# Editing a nanobody against a DUF4440 protein

The site on this DUF4440 domain-containing protein from Limimaricola mixes aromatic and aliphatic side chains with acidic and polar groups, spread over helices, strands and loops. A binder has to cover the greasy parts without burying the polar ones unpaired. The structures here, and every verdict on whether an edit helps, hurts or leaves binding alone, come from computation rather than measurement.

Target sequence: MILPFPNLRPFPGSARKSIPPQEALLWKIERTLWGGRLSEARASTAADAVFILPDQSCPLRGVDIWTGWLQASDWSSVSLLDRLFTRSGGTILLAYRVSANQADSAIFEALCMSSFHLREGDWLRVSHQQTLLA

Starting nanobody: EVQLVESGGGLVQTGDSLRLSCAASGSTGTPLYWAWFRQAPGKQRELVARVNMYGSTNYADFAKVRFTISRDTAKQTVYLQMSSLRPEDTAVYYCAVTLFMRNYWGQGTQVTVSS

Here is the predicted structure of the unmutated complex.
Amino acid sequence: MILPFPNLRPFPGSARKSIPPQEALLWKIERTLWGGRLSEARASTAADAVFILPDQSCPLRGVDIWTGWLQASDWSSVSLLDRLFTRSGGTILLAYRVSANQADSAIFEALCMSSFHLREGDWLRVSHQQTLLA
Amino acid sequence: EVQLVESGGGLVQTGDSLRLSCAASGSTGTPLYWAWFRQAPGKQRELVARVNMYGSTNYADFAKVRFTISRDTAKQTVYLQMSSLRPEDTAVYYCAVTLFMRNYWGQGTQVTVSS
């Protein structure tokens, strides 16, 4: 279980908003899909998770999700943009637009969604979906 | 494991044409993008052209008129047709593909354009 936000931030007269620690943690976790750290991405993903990827004709599960990732080059930069965080019952949804770049030119752009469920004290990704942008 | 093999580079004269090829092997899926990059000595690697799985293409400004990217999905191969070559086109040309959320690179092929 992600703990409740440990501080009730006072907003004296003029305050800036910050992302709650629970949300910030999940965005860090989501970035591991894009940062070339396969072991971290796998550790935060449930063994029975389902991925739907634009270059695959079937939904992926288990080890099929991770096929080929060990040989990939790292992106020169990755931006997770237009972020949306929402909670629906015991599931947290992250939606975003990814722009993954090489040599200062965007090479991969997609709308993405991941869902997370709390399992035995850890938030685990249970689904991920990408829609390729033209 | 995805492997990319570029071919077709070489030494040519100003004004010549050259066709680069890049074959992907070890892949069980269709790449989301195929791309060509180039890197001249002392310069940063830069995008030349890309094509996505739907056939949509994008070109760098210097390439829009003189270069054409194309693909043969049955052969898992991407091509770069280069025309009206100039000495400033001299570079190592790299093939890249995006598959399973990752980008893969070939080892590069040298193109040298003499005046």

Numbering is sequential along each chain, with no antibody scheme. Each mutant is built on the best design so far, the working design, and compared with it.

## L99Y

L99, in the binder's CDR3, lies against the target's D55. Predicted binding with L99Y improves, and the edit is kept. Tyrosine still rests on D55, while the binder's neighboring F100 now reaches target L60. The ring may help seat the loop, though its own contacts reveal no clear advantage.

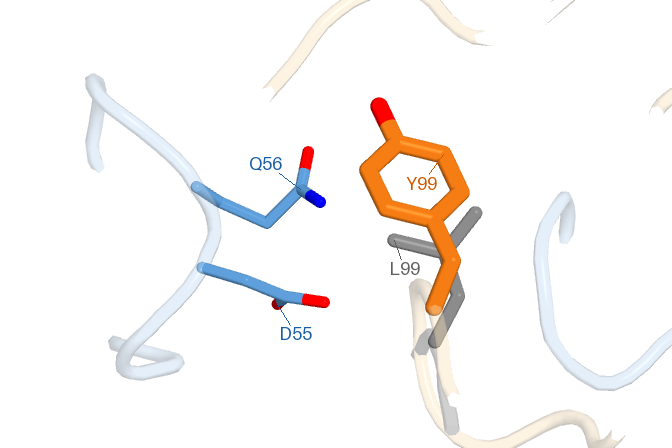
L99Y near target D55 and Q56, with the old side chain gray, the new one orange and target residues blue, as in all close-ups. In every panel, a dashed line is a polar contact in that particular model; the description keeps to bonds found in a majority of the models.

## T98P

The binder's T98, also in CDR3, only grazes target W75 and I107. The T98P mutant is predicted to bind far less tightly than the working design, and it finds no reliable placement. So little contact is at stake that the cause is probably structural: proline removes a backbone NH and constrains the start of the loop.

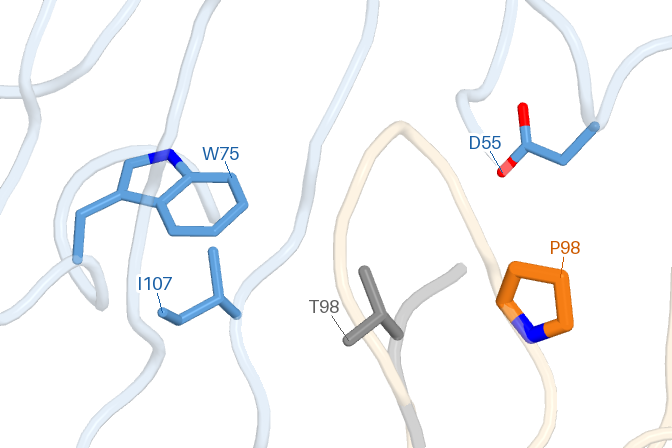
T98P with target D55, W75 and I107.

## F100L

F100 in CDR3 nestles among target L53, Q56, L60, T67 and G68, and its backbone hydrogen-bonds to D55. Swapping in F100L leaves a much weaker binder in the model, with no dependable pose. Leucine is hydrophobic too, but presumably lacks the reach and flat face to span this patch.

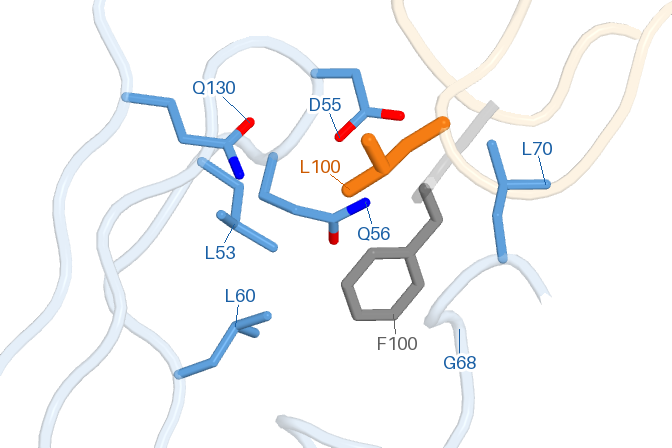
F100L among target L53, D55, Q56, L60 and G68.

## Y33N

Y33, in the binder's CDR1, covers target I107, F108 and L132. Once Y33N is introduced, the nanobody becomes a tighter binder by prediction, and the edit is carried forward. Asparagine touches only I107, and the binder's R50 loses its hydrogen bond to that residue's backbone. These losses do not explain the gain; perhaps the ring crowds the strand surface.

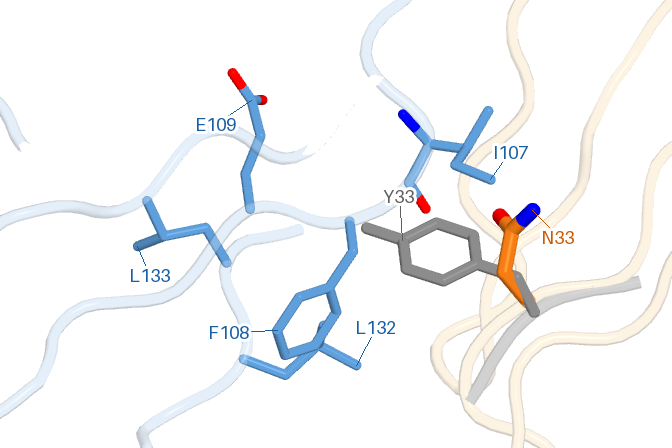
Y33N beside target I107, F108 and L132.

## N103W

N103 in CDR3 hydrogen-bonds to target D74 and leans on W75. Computationally, the binder carrying N103W compares very unfavorably with the working design and has no convincing docked arrangement. Tryptophan probably forfeits the polar contact while asking for more room than there is beside W75.

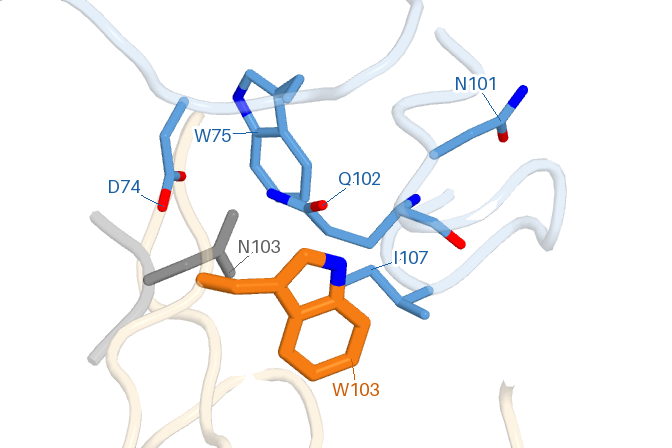
N103W laid onto the earlier design's pose, near target D74, W75 and Q102.

## L32S

L32 in CDR1 touches target P54, D55, F108 and L132. Modelled binding with L32S improves, so serine joins the working design. It retains only F108 and L132, but other contacts shift. The binder's M101 reaches target L33 and F51 while leaving W69, its F100 leaves target L53 and G68, and its V2 backbone hydrogen-bonds to target Q71. A smaller residue here may let CDR3 settle further into the hydrophobic part of the site.

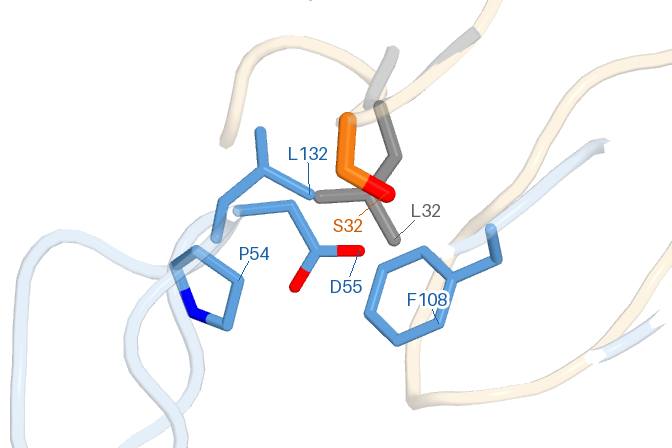
L32S with target P54, D55, F108 and L132.

## R50L

R50, in the binder's CDR2, hydrogen-bonds to the backbone of target A106 and lies along I107. The R50L mutant is expected to bind less tightly, and arginine stays. Leucine merely brushes both residues, and a new hydrogen bond from binder S32 to target D55 does not compensate. This stretch of backbone seems to favor a long side chain ending in a donor.

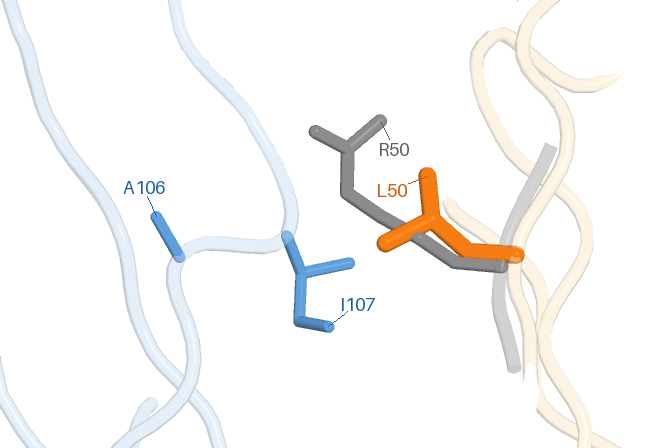
R50L beside target A106 and I107.

## Y99H

Y99 in CDR3 rests against target D55. Swapping in Y99H gives a weaker predicted binder, so tyrosine remains. Histidine keeps the contact and even adds a hydrogen bond to D55, while the binder's M53 loses touch with that aspartate. The new bond may not repay the cost of stripping water from the carboxylate. Since tyrosine also outdoes leucine, its larger ring may be what counts.

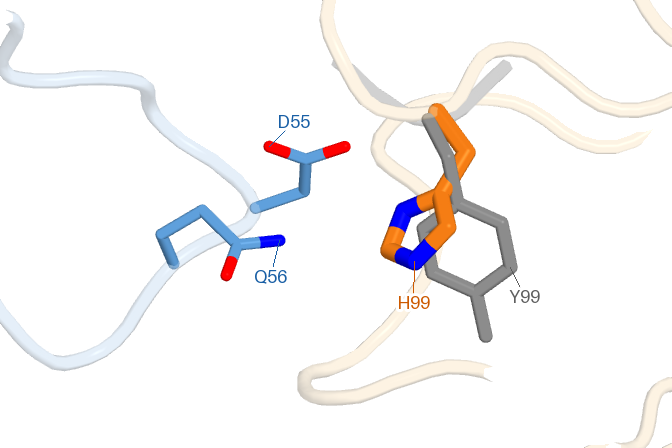
Y99H near target D55 and Q56.

## N52S

N52 in CDR2 hydrogen-bonds to the backbone of target L133. Once N52S is introduced, computed binding becomes much weaker. Serine makes no lasting contact, and the binder also loses the bonds from R50 to target A106 and V2 to target Q71, along with Y54's contact with target A134. New CDR3 contacts do not make up for this. Serine is probably too short to pin CDR2 to the target's C-terminal end.

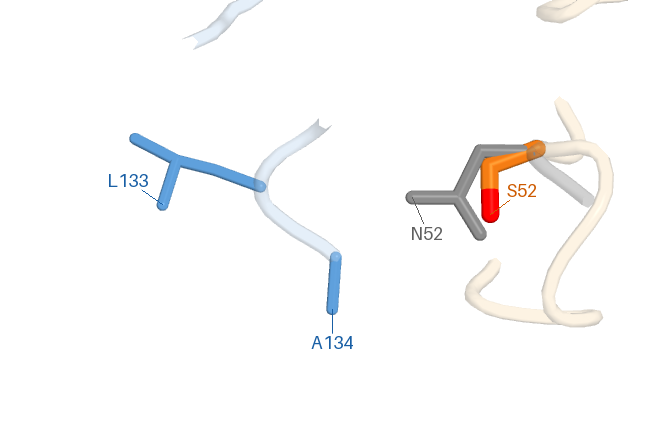
N52S beside target L133 and A134.

## T98W

The binder's T98 now sits against target W75 and F108. In the calculation, T98W fares far worse than the working design and yields no trustworthy pose. Aromatic neighbors need not mean room for another ring. Taken with proline, this suggests the base of CDR3 needs a compact residue with an ordinary backbone.

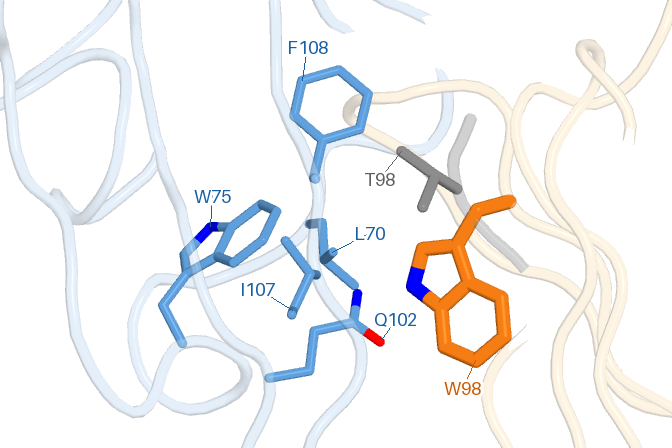
T98W with target W75, I107 and F108.

## S32H

S32 in CDR1 touches target F108 and L132. Predicted binding with S32H worsens sharply, and the model cannot place the binder with confidence. Both leucine and histidine do worse than serine here, which points to limited space, whether the bulk is greasy or polar.

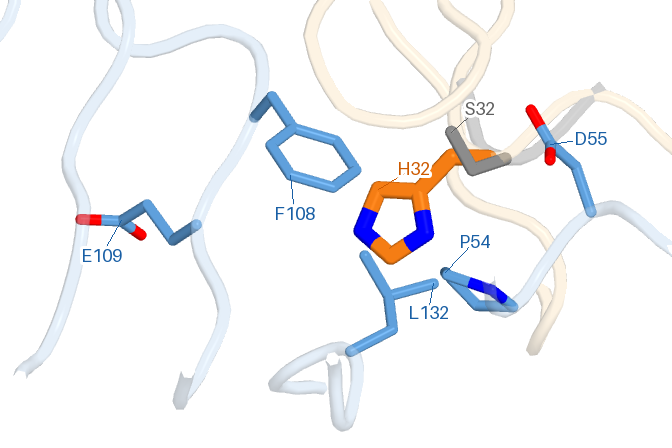
S32H laid onto the earlier design's pose, near target P54, D55, F108 and L132.

## M101W

M101 in CDR3 reaches into a pocket lined by target L33, W34, F51, L53 and H128, with its backbone hydrogen-bonded to W75. The M101W mutant is predicted to bind more tightly and becomes the working design. Tryptophan keeps the backbone bond and the hydrophobic partners, extends to target W66, W69, F108 and Q130, and hydrogen-bonds to the backbone of L33. Elsewhere the binder's R50 gains a salt bridge with target E109 and its F100 gains target L53 and I65, while its M53 and Y99 leave target D55. The indole likely suits a roomy aromatic pocket that also offers a partner for its NH.

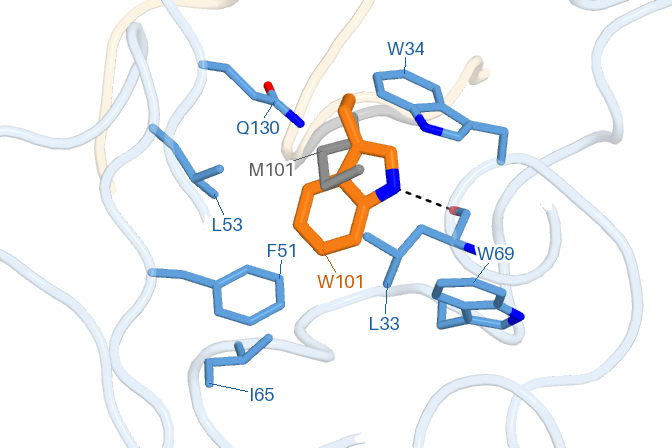
M101W among target L33, W34, F51, L53, W69 and Q130.

## W101L

The binder's W101 spans that pocket, from target L33 and W34 to F108 and Q130. Swapping in W101L leaves a far weaker binder by prediction. Leucine touches only W34, L53 and W69, and the hydrogen bonds to L33 and W75 both disappear. It probably leaves much of the cavity unfilled.

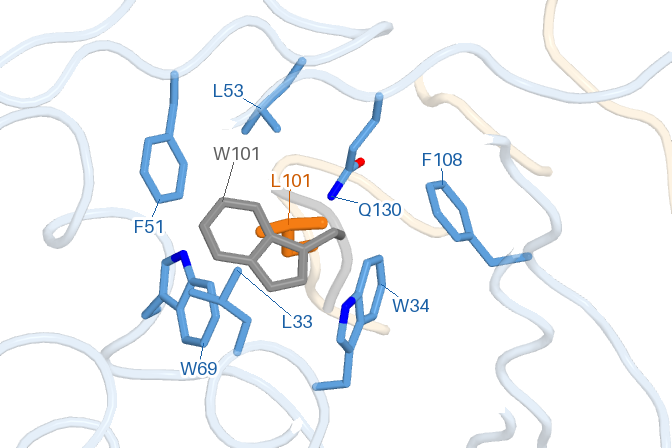
W101L with target L33, W34, F51, L53, W69 and F108.

## W101I

Besides its nonpolar contacts, the binder's W101 holds hydrogen bonds to target L33 and W75. Once W101I is introduced, modelled binding becomes much weaker. Isoleucine keeps the backbone bond to W75 and touches L33, W34 and W69, but the bond to L33 goes, as does the salt bridge from binder R50 to target E109. Like methionine and leucine, it lacks the indole's breadth and donor, so hydrophobicity alone seems insufficient.

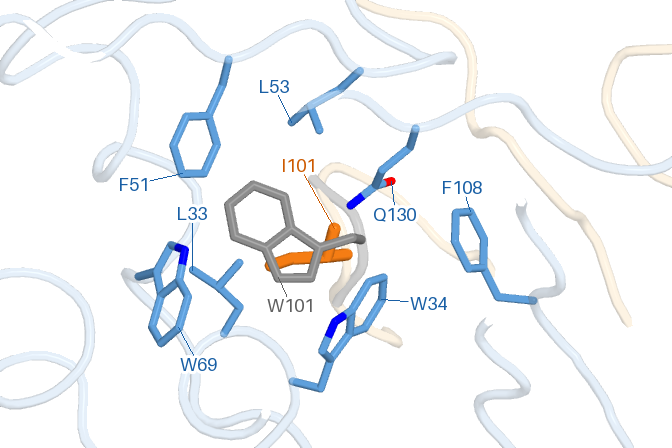
W101I with target L33, W34, F51, L53, W69 and F108.

## Y104R

Y104 in CDR3 hydrogen-bonds to the backbone of target G68 and lies against G68, Q71 and A72. Computationally, the binder carrying Y104R performs comparably to the working design, which keeps its tyrosine. Arginine preserves the G68 bond and the A72 contact, although the binder's V2, R50 and W101 lose their links to target Q71, E109 and F108, respectively. The ring appears dispensable, perhaps because the hydrogen bond survives.

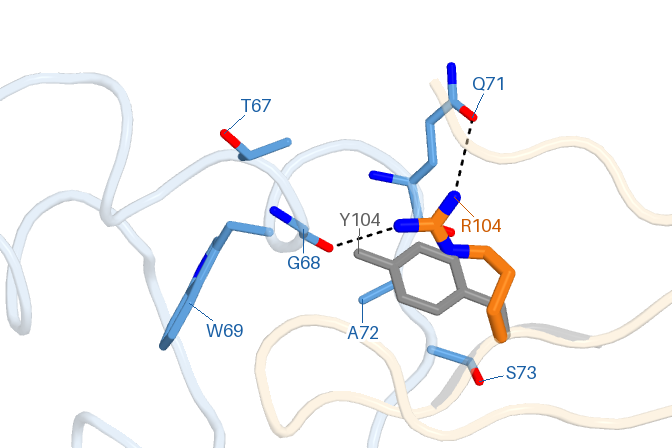
Y104R near target G68, Q71 and A72.

## M53K

M53 in CDR2 lies against target P54 and L132. Expected binding with M53K worsens greatly, and no credible pose emerges. Lysine is similarly long and flexible, but would bring a charge onto a nonpolar patch, a cost that nearby target D55 apparently cannot offset.

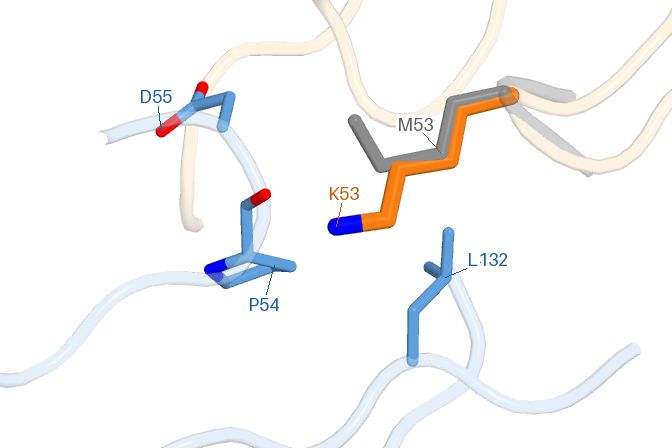
M53K laid onto the earlier design's pose, near target P54, D55 and L132.

## R102W

R102 in CDR3 hydrogen-bonds to the backbone of target T67 and runs along W69 and A72. The R102W mutant is predicted to bind far less tightly. Tryptophan touches W69, A72 and S73 but loses the hydrogen bond. Despite a few gains elsewhere, the binder's F100 also leaves target T67, its W101 leaves target F108, and its V2 loses the bond to target Q71. The rigid ring probably cannot reach the backbone as arginine does, and may disturb the loop around it.

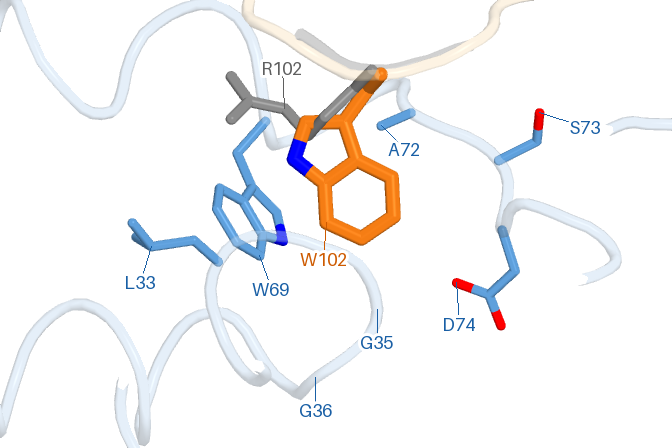
R102W with target W69, A72 and S73.

## The best design: L32S/Y33N/L99Y/M101W

The best design carries L32S/Y33N/L99Y/M101W. It is predicted to bind far better than the starting nanobody, and its interface is modelled with confidence.

Final sequence: EVQLVESGGGLVQTGDSLRLSCAASGSTGTPSNWAWFRQAPGKQRELVARVNMYGSTNYADFAKVRFTISRDTAKQTVYLQMSSLRPEDTAVYYCAVTYFWRNYWGQGTQVTVSS

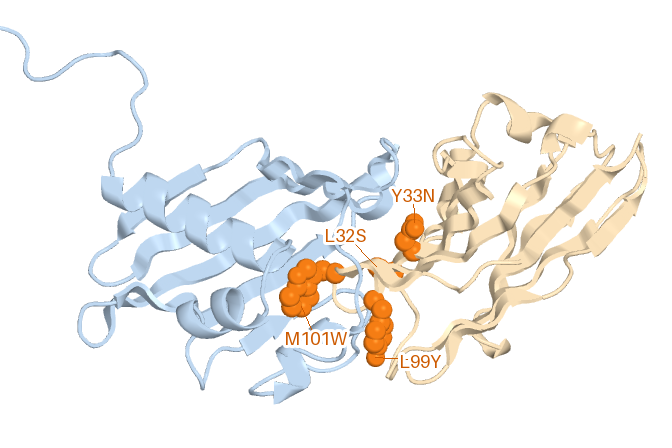
The whole final complex, with the target pale blue, the binder pale orange and side chains that differ from the start as orange spheres.

## What this target wants

The predictions favor an interface built around large aromatics in CDR3: tryptophan at binder position 101, filling the pocket around target L33, W34 and F51, and phenylalanine at 100, over target L53 and L60. Tyrosine is preferred at binder position 99, though it has no steady target contact in the final model. In CDR1, they favor small polar residues at 32 and 33, facing target I107, F108 and L132.

Around this core, the models favor donors that reach the target's backbone: binder R50 to target A106, N52 to L133 and R102 to T67. They also prefer nonpolar methionine at binder position 53, compact threonine at 98 and asparagine at 103, while 104 accepts tyrosine or arginine.

The changes they disfavor in the binder are aliphatic replacements at 100 or 101, bulk at 32, 98 or 103, proline at 98, a positive charge at 53, and replacements at 50, 52 or 102 that give up the bond to the target's backbone.